# Minibinder mutations against a Planctomycetales Hpt domain

The target is an Hpt domain-containing protein from a Planctomycetales bacterium.

Target sequence: MFHIPLNDLEGADNMISATIGDSFLYSDLGDDPDYSELIEMFVGDLPRRVEQLLAAKAAEDADQVRVLSHRLRGAAGGYGFPQLTHAAARVEEPLRSDQPLDSITGELDTLIALCQRVRIRSTDKA

Starting minibinder sequence: SLPEIIRKFKKRIKVSRNSDYIFDLALRLLKRYKSEEVYEIAKDVLKKRPGKNEELEEEVKKFKQ

Folding the sequences together gives this model.
């Protein structure tokens, strides 16, 4: 019998979510030439910020996760990434309220995944 | 080009009320171009804008000649 149990549908749902989550995030400002170089600088820095978040998560350093999330929340909207602003707020606000880091692991993983899906809209590559 | 980047930066400073964004942009530009003009603008935004950015303050200090 090779029918997959219902529990394996959670795995399929995760793959469907991962497939949908493979959609890249582009700046709302990406078509404006006044912004493109500035956006590229922000996007080019995101891998460094992700490394810092992952290190702080592994160290269970809630204060550092809060600080890093605050910085992303504050800056990302200006570069045209409101989804990063919202995801960063969902990490920062509980930690400002002294909730433990392990209570917001899902929100932190979501923020990291969103940062990793940010791309520069490249009209030259099309 | 650096002159175009500086023009874009000044435009963002004029229109944006988001100080965290302006501080981050100043920091990125100062690190990348190490320009005297960017340095002067970064000092000005730190002085005039509400809030703080420790990374930018450190980068401005490092720029001393």
């Amino acid at each position: 019998m090779f029918h997959i149990p219902l529990n394996d549908l959670e795995g399929a749902d995760n793959m469907i979510s991962a497939t949908i989550g493979d959609s890249f995030l582009y700046s709302d400002l990406g078509d404006d030439p006044d912004y493109s170089e500035l956006i590229e600088m922000f996007v080019g820095d995101l891998p460094r910020r992700v490394e810092q978040l992952l290190a702080a998560k592994a160290a269970e350093d809630a204060d550092q996760v809060r600080v890093l999330s605050h910085r992303l929340r504050g800056a990302a909207g200006g570069y045209g990434f409101p989804q990063l602003t919202h995801a960063a707020a969902r990490v920062e606000e509980p930690l400002r309220s002294d909730q433990p880091l392990d209570s917001i692991t899902g929100e932190l993983d979501t923020l990291i995944a969103l940062c990793q899906r940010v791309r520069i809209r490249s009209t030259d590559k099309a | 080009s650096l002159p175009e980047i500086i023009r874009k930066f000044k435009k963002r400073i004029k229109v944006s009320r988001n100080s965290d964004y302006i501080f981050d942009l100043a920091l990125r530009l100062l690190k990348r171009y190490k320009s005297e003009e960017v340095y002067e603008i970064a000092k000005d935004v730190l002085k005039k804008r509400p809030g703080k950015n420790e990374e930018l303050e450190e980068e401005v200090k490092k720029f001393k000649q």

All structures and binding outcomes below come from computation, and none has been measured.

Trial 1. D24N is predicted to be severely damaging, and the variant has no reliable bound structure. In the parent sequence, D24 on helix 2 forms a salt bridge with target R49, hydrogen-bonds to target Y79 and lies against that ring and A75. Asparagine is similar in size but neutral, so the loss of negative charge is the likely cause.

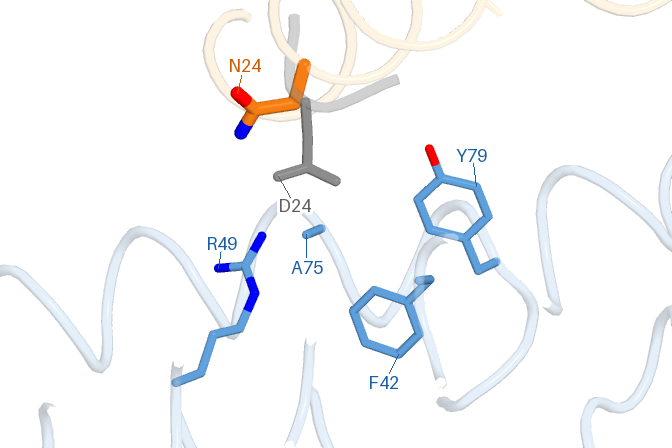
Binder mutation D24N, with the old side chain in gray, the new one in orange, and target F42, R49, A75 and Y79 in blue. The close-ups each come from a single predicted structure, whose polar contacts are dashed; the description keeps to bonds found in a majority of the models.

Trial 2. R12K is predicted to diminish binding sharply. R12, on helix 1, rests against target Y35 and hydrogen-bonds to it, whereas the lysine variant cannot be placed on the target with confidence. Since the positive charge remains, arginine's reach and flat guanidinium group probably matter here.

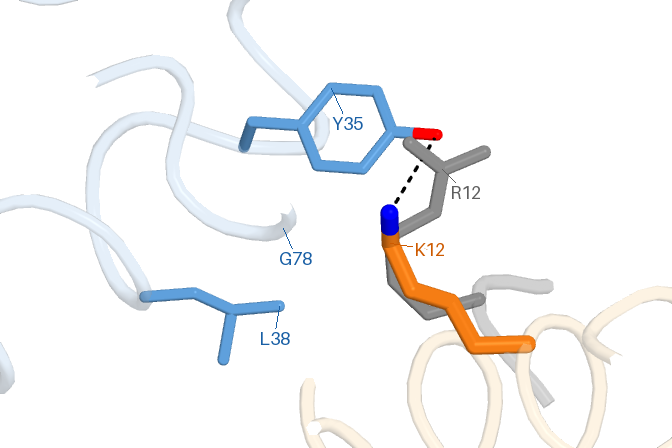
R12K beside target Y35, L38 and G78.

Trial 3. With K8V and Y21N together, the design is expected to be a much weaker binder. K8 hydrogen-bonds to the backbone of target P33, touches D34 and pairs with E37, while binder Y21 covers target A75, G78 and Y79. Valine lacks the charge and asparagine the broad ring, and either loss could explain why no convincing complex emerges.

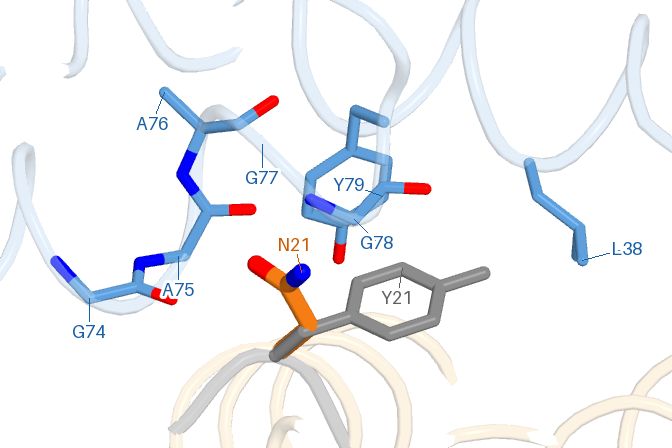
Y21N overlaid on the parent's pose, near target L38, G74, A75, G78 and Y79.

Trial 4. The pair D24S and E55F is predicted to be very harmful, leaving the binding mode uncertain. Serine gives up the charge that D24 offers target R49. On helix 4, phenylalanine replaces a glutamate that lies along target R71 and forms a salt bridge with it. Both mutations remove an acid facing an arginine, and their effects cannot be separated.

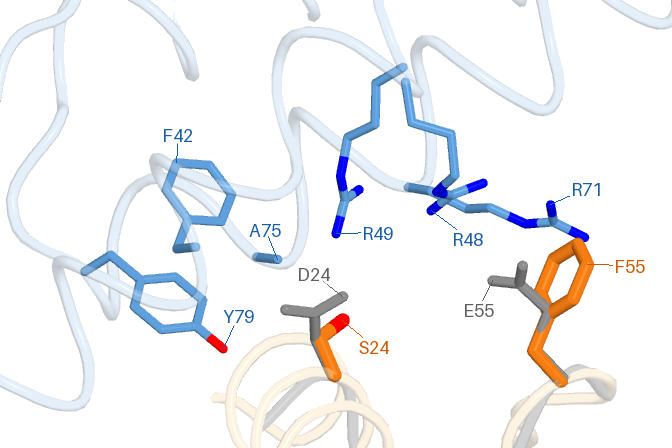
D24S and E55F overlaid on the parent's pose, near target R48, R49, R71 and Y79.

Trial 5. Combining R12L with L29K is predicted to diminish binding greatly, and no dependable pose results. Leucine cannot make the hydrogen bond from R12 to target Y35. Lysine puts a charge where binder L29, on helix 2, makes a hydrophobic contact with target M41. Either mismatch may be responsible.

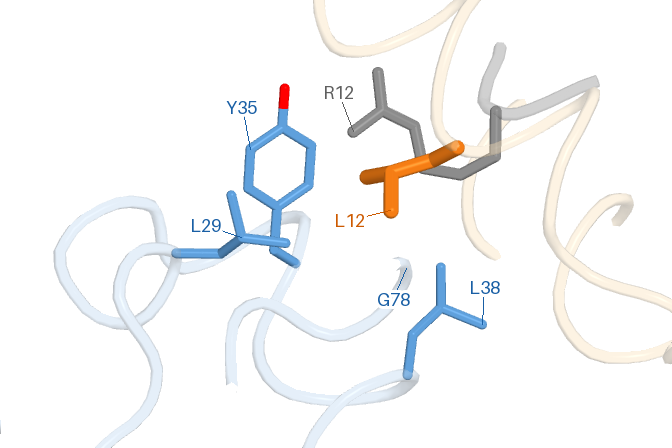
R12L with the target's L29, Y35, L38 and G78.

Trial 6. D24N plus E55D is predicted to be highly damaging, again without a trustworthy complex. Aspartate keeps the charge of E55 but has less reach toward target R71. D24N, which removes the charge facing target R49, has this effect by itself, so the trial says little about the shorter acid.

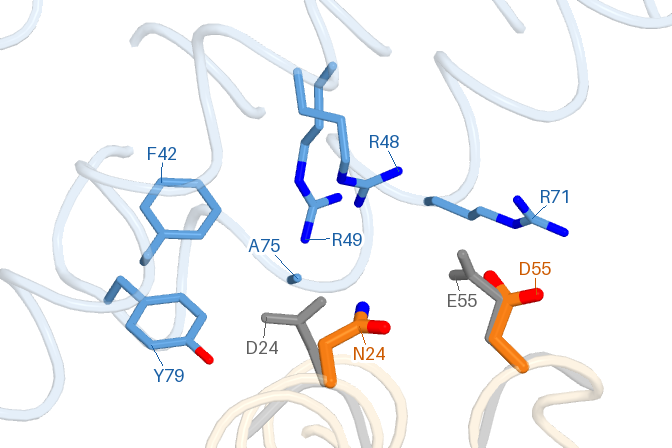
D24N and E55D overlaid on the parent's pose, near target R48, R49, R71 and Y79.

Trial 7. A design carrying R7V and R12W is expected to be a far weaker binder. Valine cannot keep the salt bridge from R7 to target D34, and tryptophan puts a bulky, rigid ring where R12 meets target Y35. The variant has no well-defined placement, and neither mutation can be singled out.

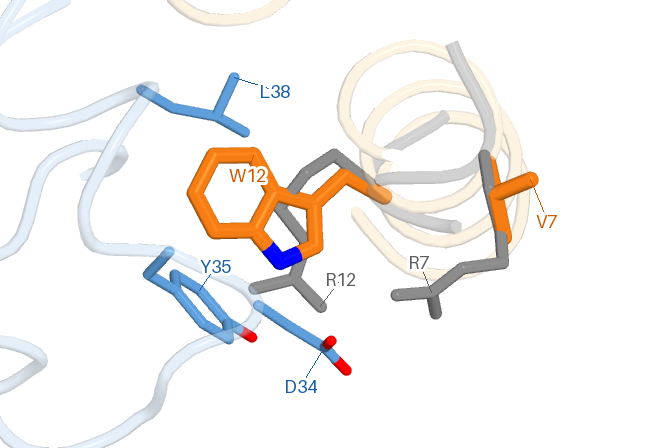
R7V and R12W overlaid on the parent's pose, near target D34, Y35 and L38.

Trial 8. E55M alone is predicted to be very harmful, with the bound arrangement left unresolved. Methionine is long and flexible enough that it might lie along target R71 as glutamate does, but it cannot form the salt bridge. This suggests that the charge is the important feature.

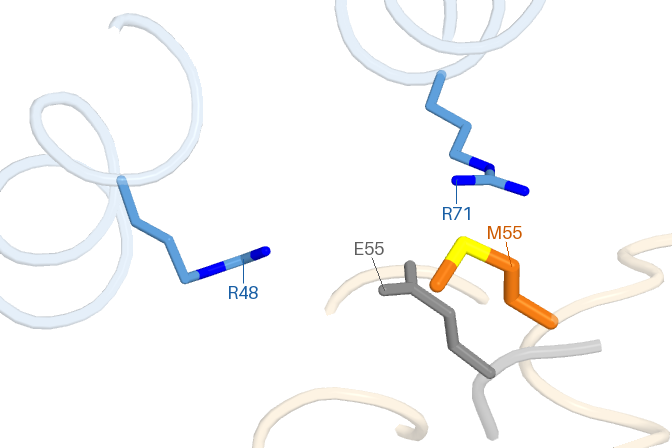
E55M beside target R48 and R71.

Trial 9. K48N is predicted to boost binding greatly, and the variant becomes the parent sequence. Binder position 48 is on helix 3, and neither lysine nor asparagine makes a lasting contact with the target. The contacts do not explain the gain, although an effect on the binder's own fold or net charge is possible.

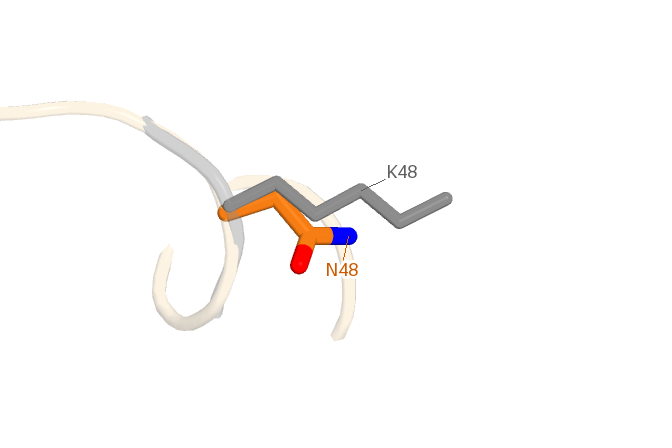
K48N, with no target residue close enough to show.

Trial 10. For E55P, the prediction is a much weaker binder. Proline still touches target R71, but the salt bridge is gone. As with methionine, the missing charge is a plausible reason, and proline may also disturb helix 4 because it has no backbone amide hydrogen.

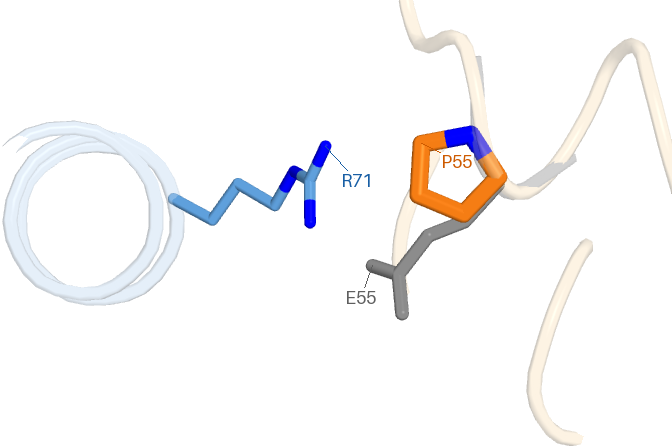
E55P beside target R71.

Trial 11. L29V is predicted to be strongly damaging. Valine contacts target M41 just as leucine does, and binder K11 gains packing against target D34. Valine is shorter and generally less favorable in a helix, but the contacts give no clear reason for so large a drop.

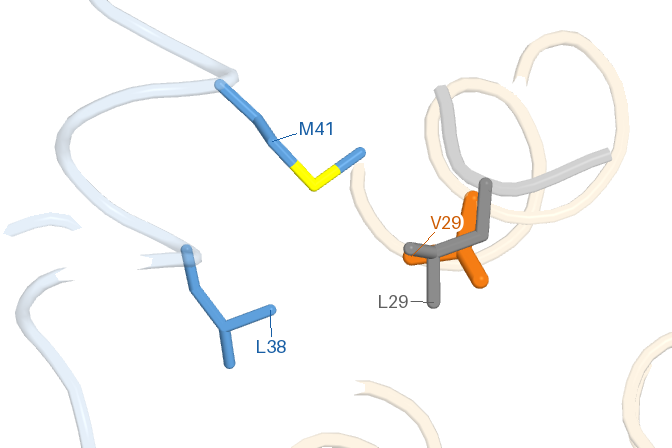
L29V beside target L38 and M41.

Trial 12. Y21F is predicted to be advantageous and joins K48N in the parent sequence. Before and after the mutation, this helix 2 ring sits against target G78 and Y79. The tyrosine hydroxyl has no evident hydrogen-bond partner on the target, so a purely nonpolar ring may suit the surface better.

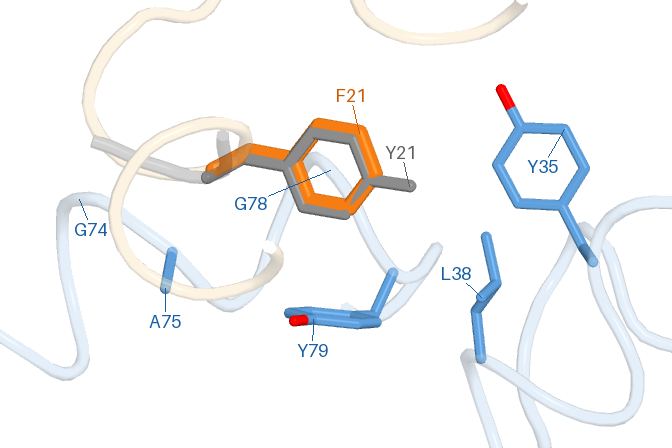
Y21F among target Y35, L38, G74, A75, G78 and Y79.

Trial 13. Together, K8Y and L29F are predicted to diminish binding severely. Tyrosine removes the amine that K8 offers to the backbone of target P33 and to E37, and phenylalanine brings a larger, stiffer group to target M41. With no credible bound structure, it is unclear whether lost polar contacts or crowding matters more.

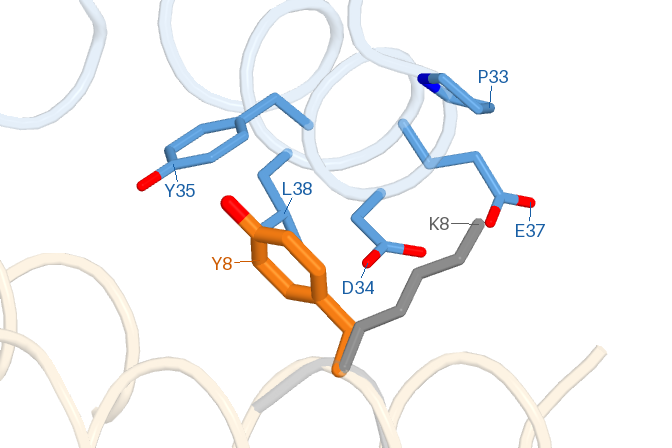
K8Y overlaid on the parent's pose, near target P33, D34, Y35, E37 and L38.

Trial 14. F23L with L29A is predicted to be very harmful. Binder position 23 makes no persistent target contact with either side chain, while alanine at 29 only grazes target M41. Binder E55 also gains a salt bridge to target R48 and stops packing against R71. Thinner coverage of M41 may contribute, as may altered packing within the binder.

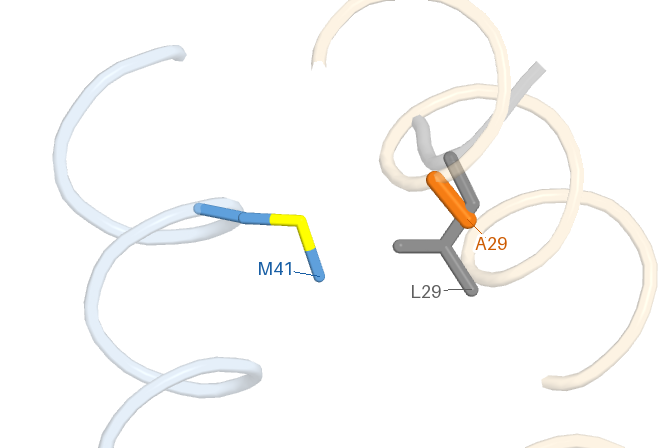
L29A beside target M41.

Trial 15. The V38I variant is expected to be a far weaker binder. Neither residue at this helix 3 position holds a contact with the target, so the interface offers no explanation. The extra carbon might disturb how the binder's helices fit together.

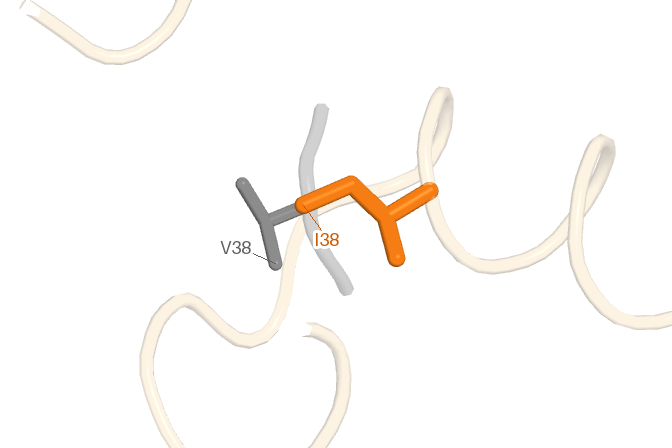
V38I, with no target residue within drawing range.

Trial 16. D20L is predicted to be highly damaging. Leucine lies against target G74 as aspartate does, and binder L25 gains packing on target Y79. However, binder R7 loses its salt bridge to target D34, and binder R12 and E55 no longer pack against target L38 and R71, respectively. These scattered changes suggest that the binder sits slightly differently, perhaps because leucine is bulkier.

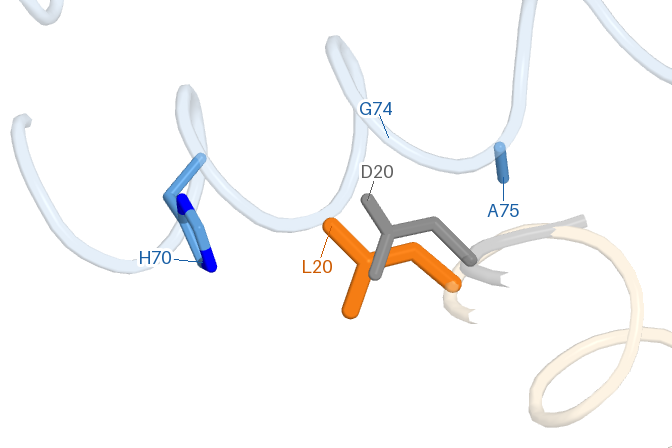
D20L beside target H70, G74 and A75.

Trial 17. L29V combined with R49F is predicted to be helpful, and both mutations enter the parent sequence. Valine keeps the contact with target M41, while binder position 49, in a loop, has no stable target contact before or after. Binder I5 now reaches target L38 and M41, and binder L25 packs against target Y79, which may account for the gain. L29V alone is predicted to be damaging in trial 11, but that parent also lacks Y21F, so the difference cannot be assigned to R49F alone.

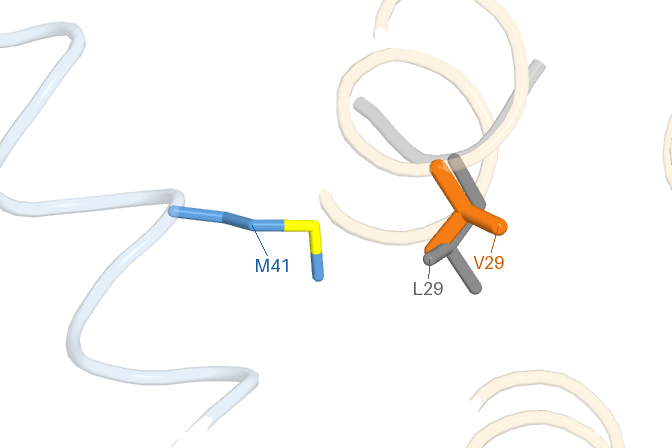
L29V beside target M41.

Trial 18. R28V is predicted to be tolerated, with about the same outcome as the parent sequence, and is not carried forward. On helix 2, valine keeps arginine's packing against target M41 and D45. It gives up the salt bridge to D45 but also removes a positive charge near target R48 and R49, and these effects may cancel. Elsewhere, binder K11, K31 and Y33 gain packing on target D34, R48 and M41, respectively, while binder I5, R7 and L25 lose interactions with target L38, D34 and Y79.

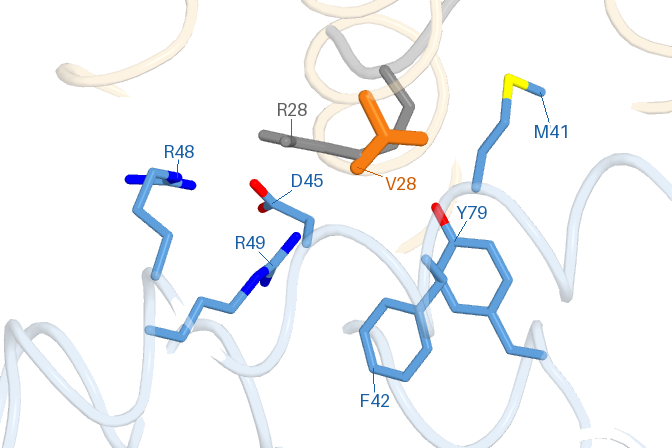
R28V among target M41, F42, D45, R48, R49 and Y79.

Trial 19. L25F with E54Q is predicted to diminish binding drastically, leaving no reliable pose. Binder L25 nestles against target L38 and Y79 and hydrogen-bonds to Y79 through its backbone, whereas binder E54 only brushes target R71. Crowding by phenylalanine is a plausible cause, but an effect of neutralizing E54 cannot be excluded.

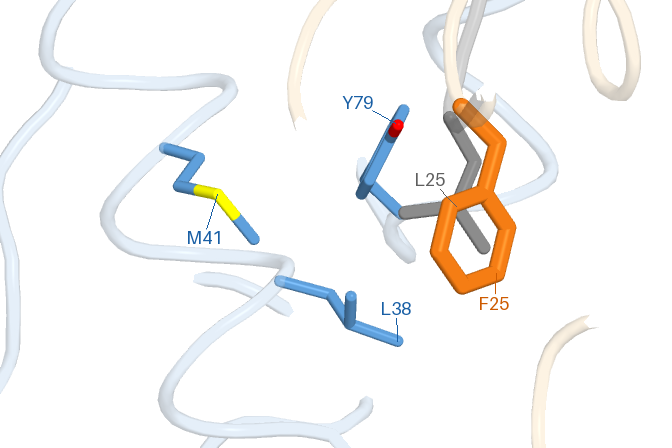
L25F beside target L38, M41 and Y79.

The best design overall is the one from trial 17, carrying Y21F, L29V, K48N and R49F. It has a confidently modelled interface and is expected to be a much stronger binder than the starting design.

Final minibinder sequence: SLPEIIRKFKKRIKVSRNSDFIFDLALRVLKRYKSEEVYEIAKDVLKNFPGKNEELEEEVKKFKQ

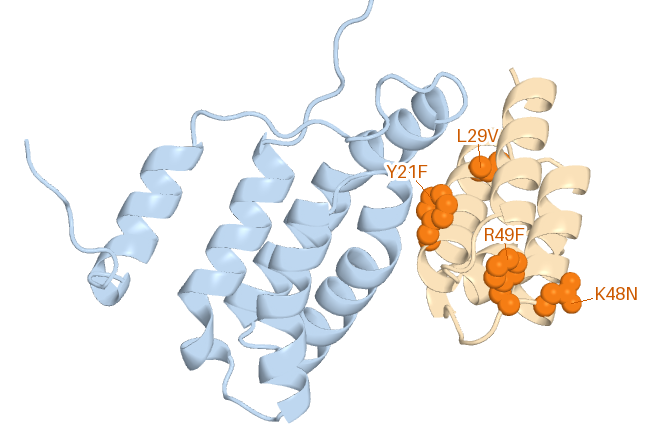
The final complex, with the target in pale blue, the binder in pale orange and the mutated side chains as orange spheres.

For this target, the predictions favor a hydrophobic center bordered by complementary charges. In the center, binder F21 covers target G78 and Y79, L25 meets target L38 and Y79, and I5 and V29 share target M41. Phenylalanine is preferred to tyrosine at 21. Position 29 appears to want an aliphatic side chain, with valine's suitability depending on the rest of the sequence.

At the edges, the predictions favor aspartate at binder position 24, facing target R49 and Y79, and glutamate at 55, facing target R48 and R71. They also favor arginine at 12 against target Y35, where even lysine is a poor substitute. Binder R7, K8 and K11 supply positive charge around target D34, though none is tested alone. Binder position 28 is more permissive and accepts arginine or valine.

The changes to avoid, by these predictions, are neutralizing binder D24 or E55, replacing R12, putting leucine at 20 and, less certainly, placing aromatic rings at 25 or 29. Positions without target contacts also deserve attention, since the models strongly favor asparagine over lysine at binder position 48 and valine over isoleucine at 38.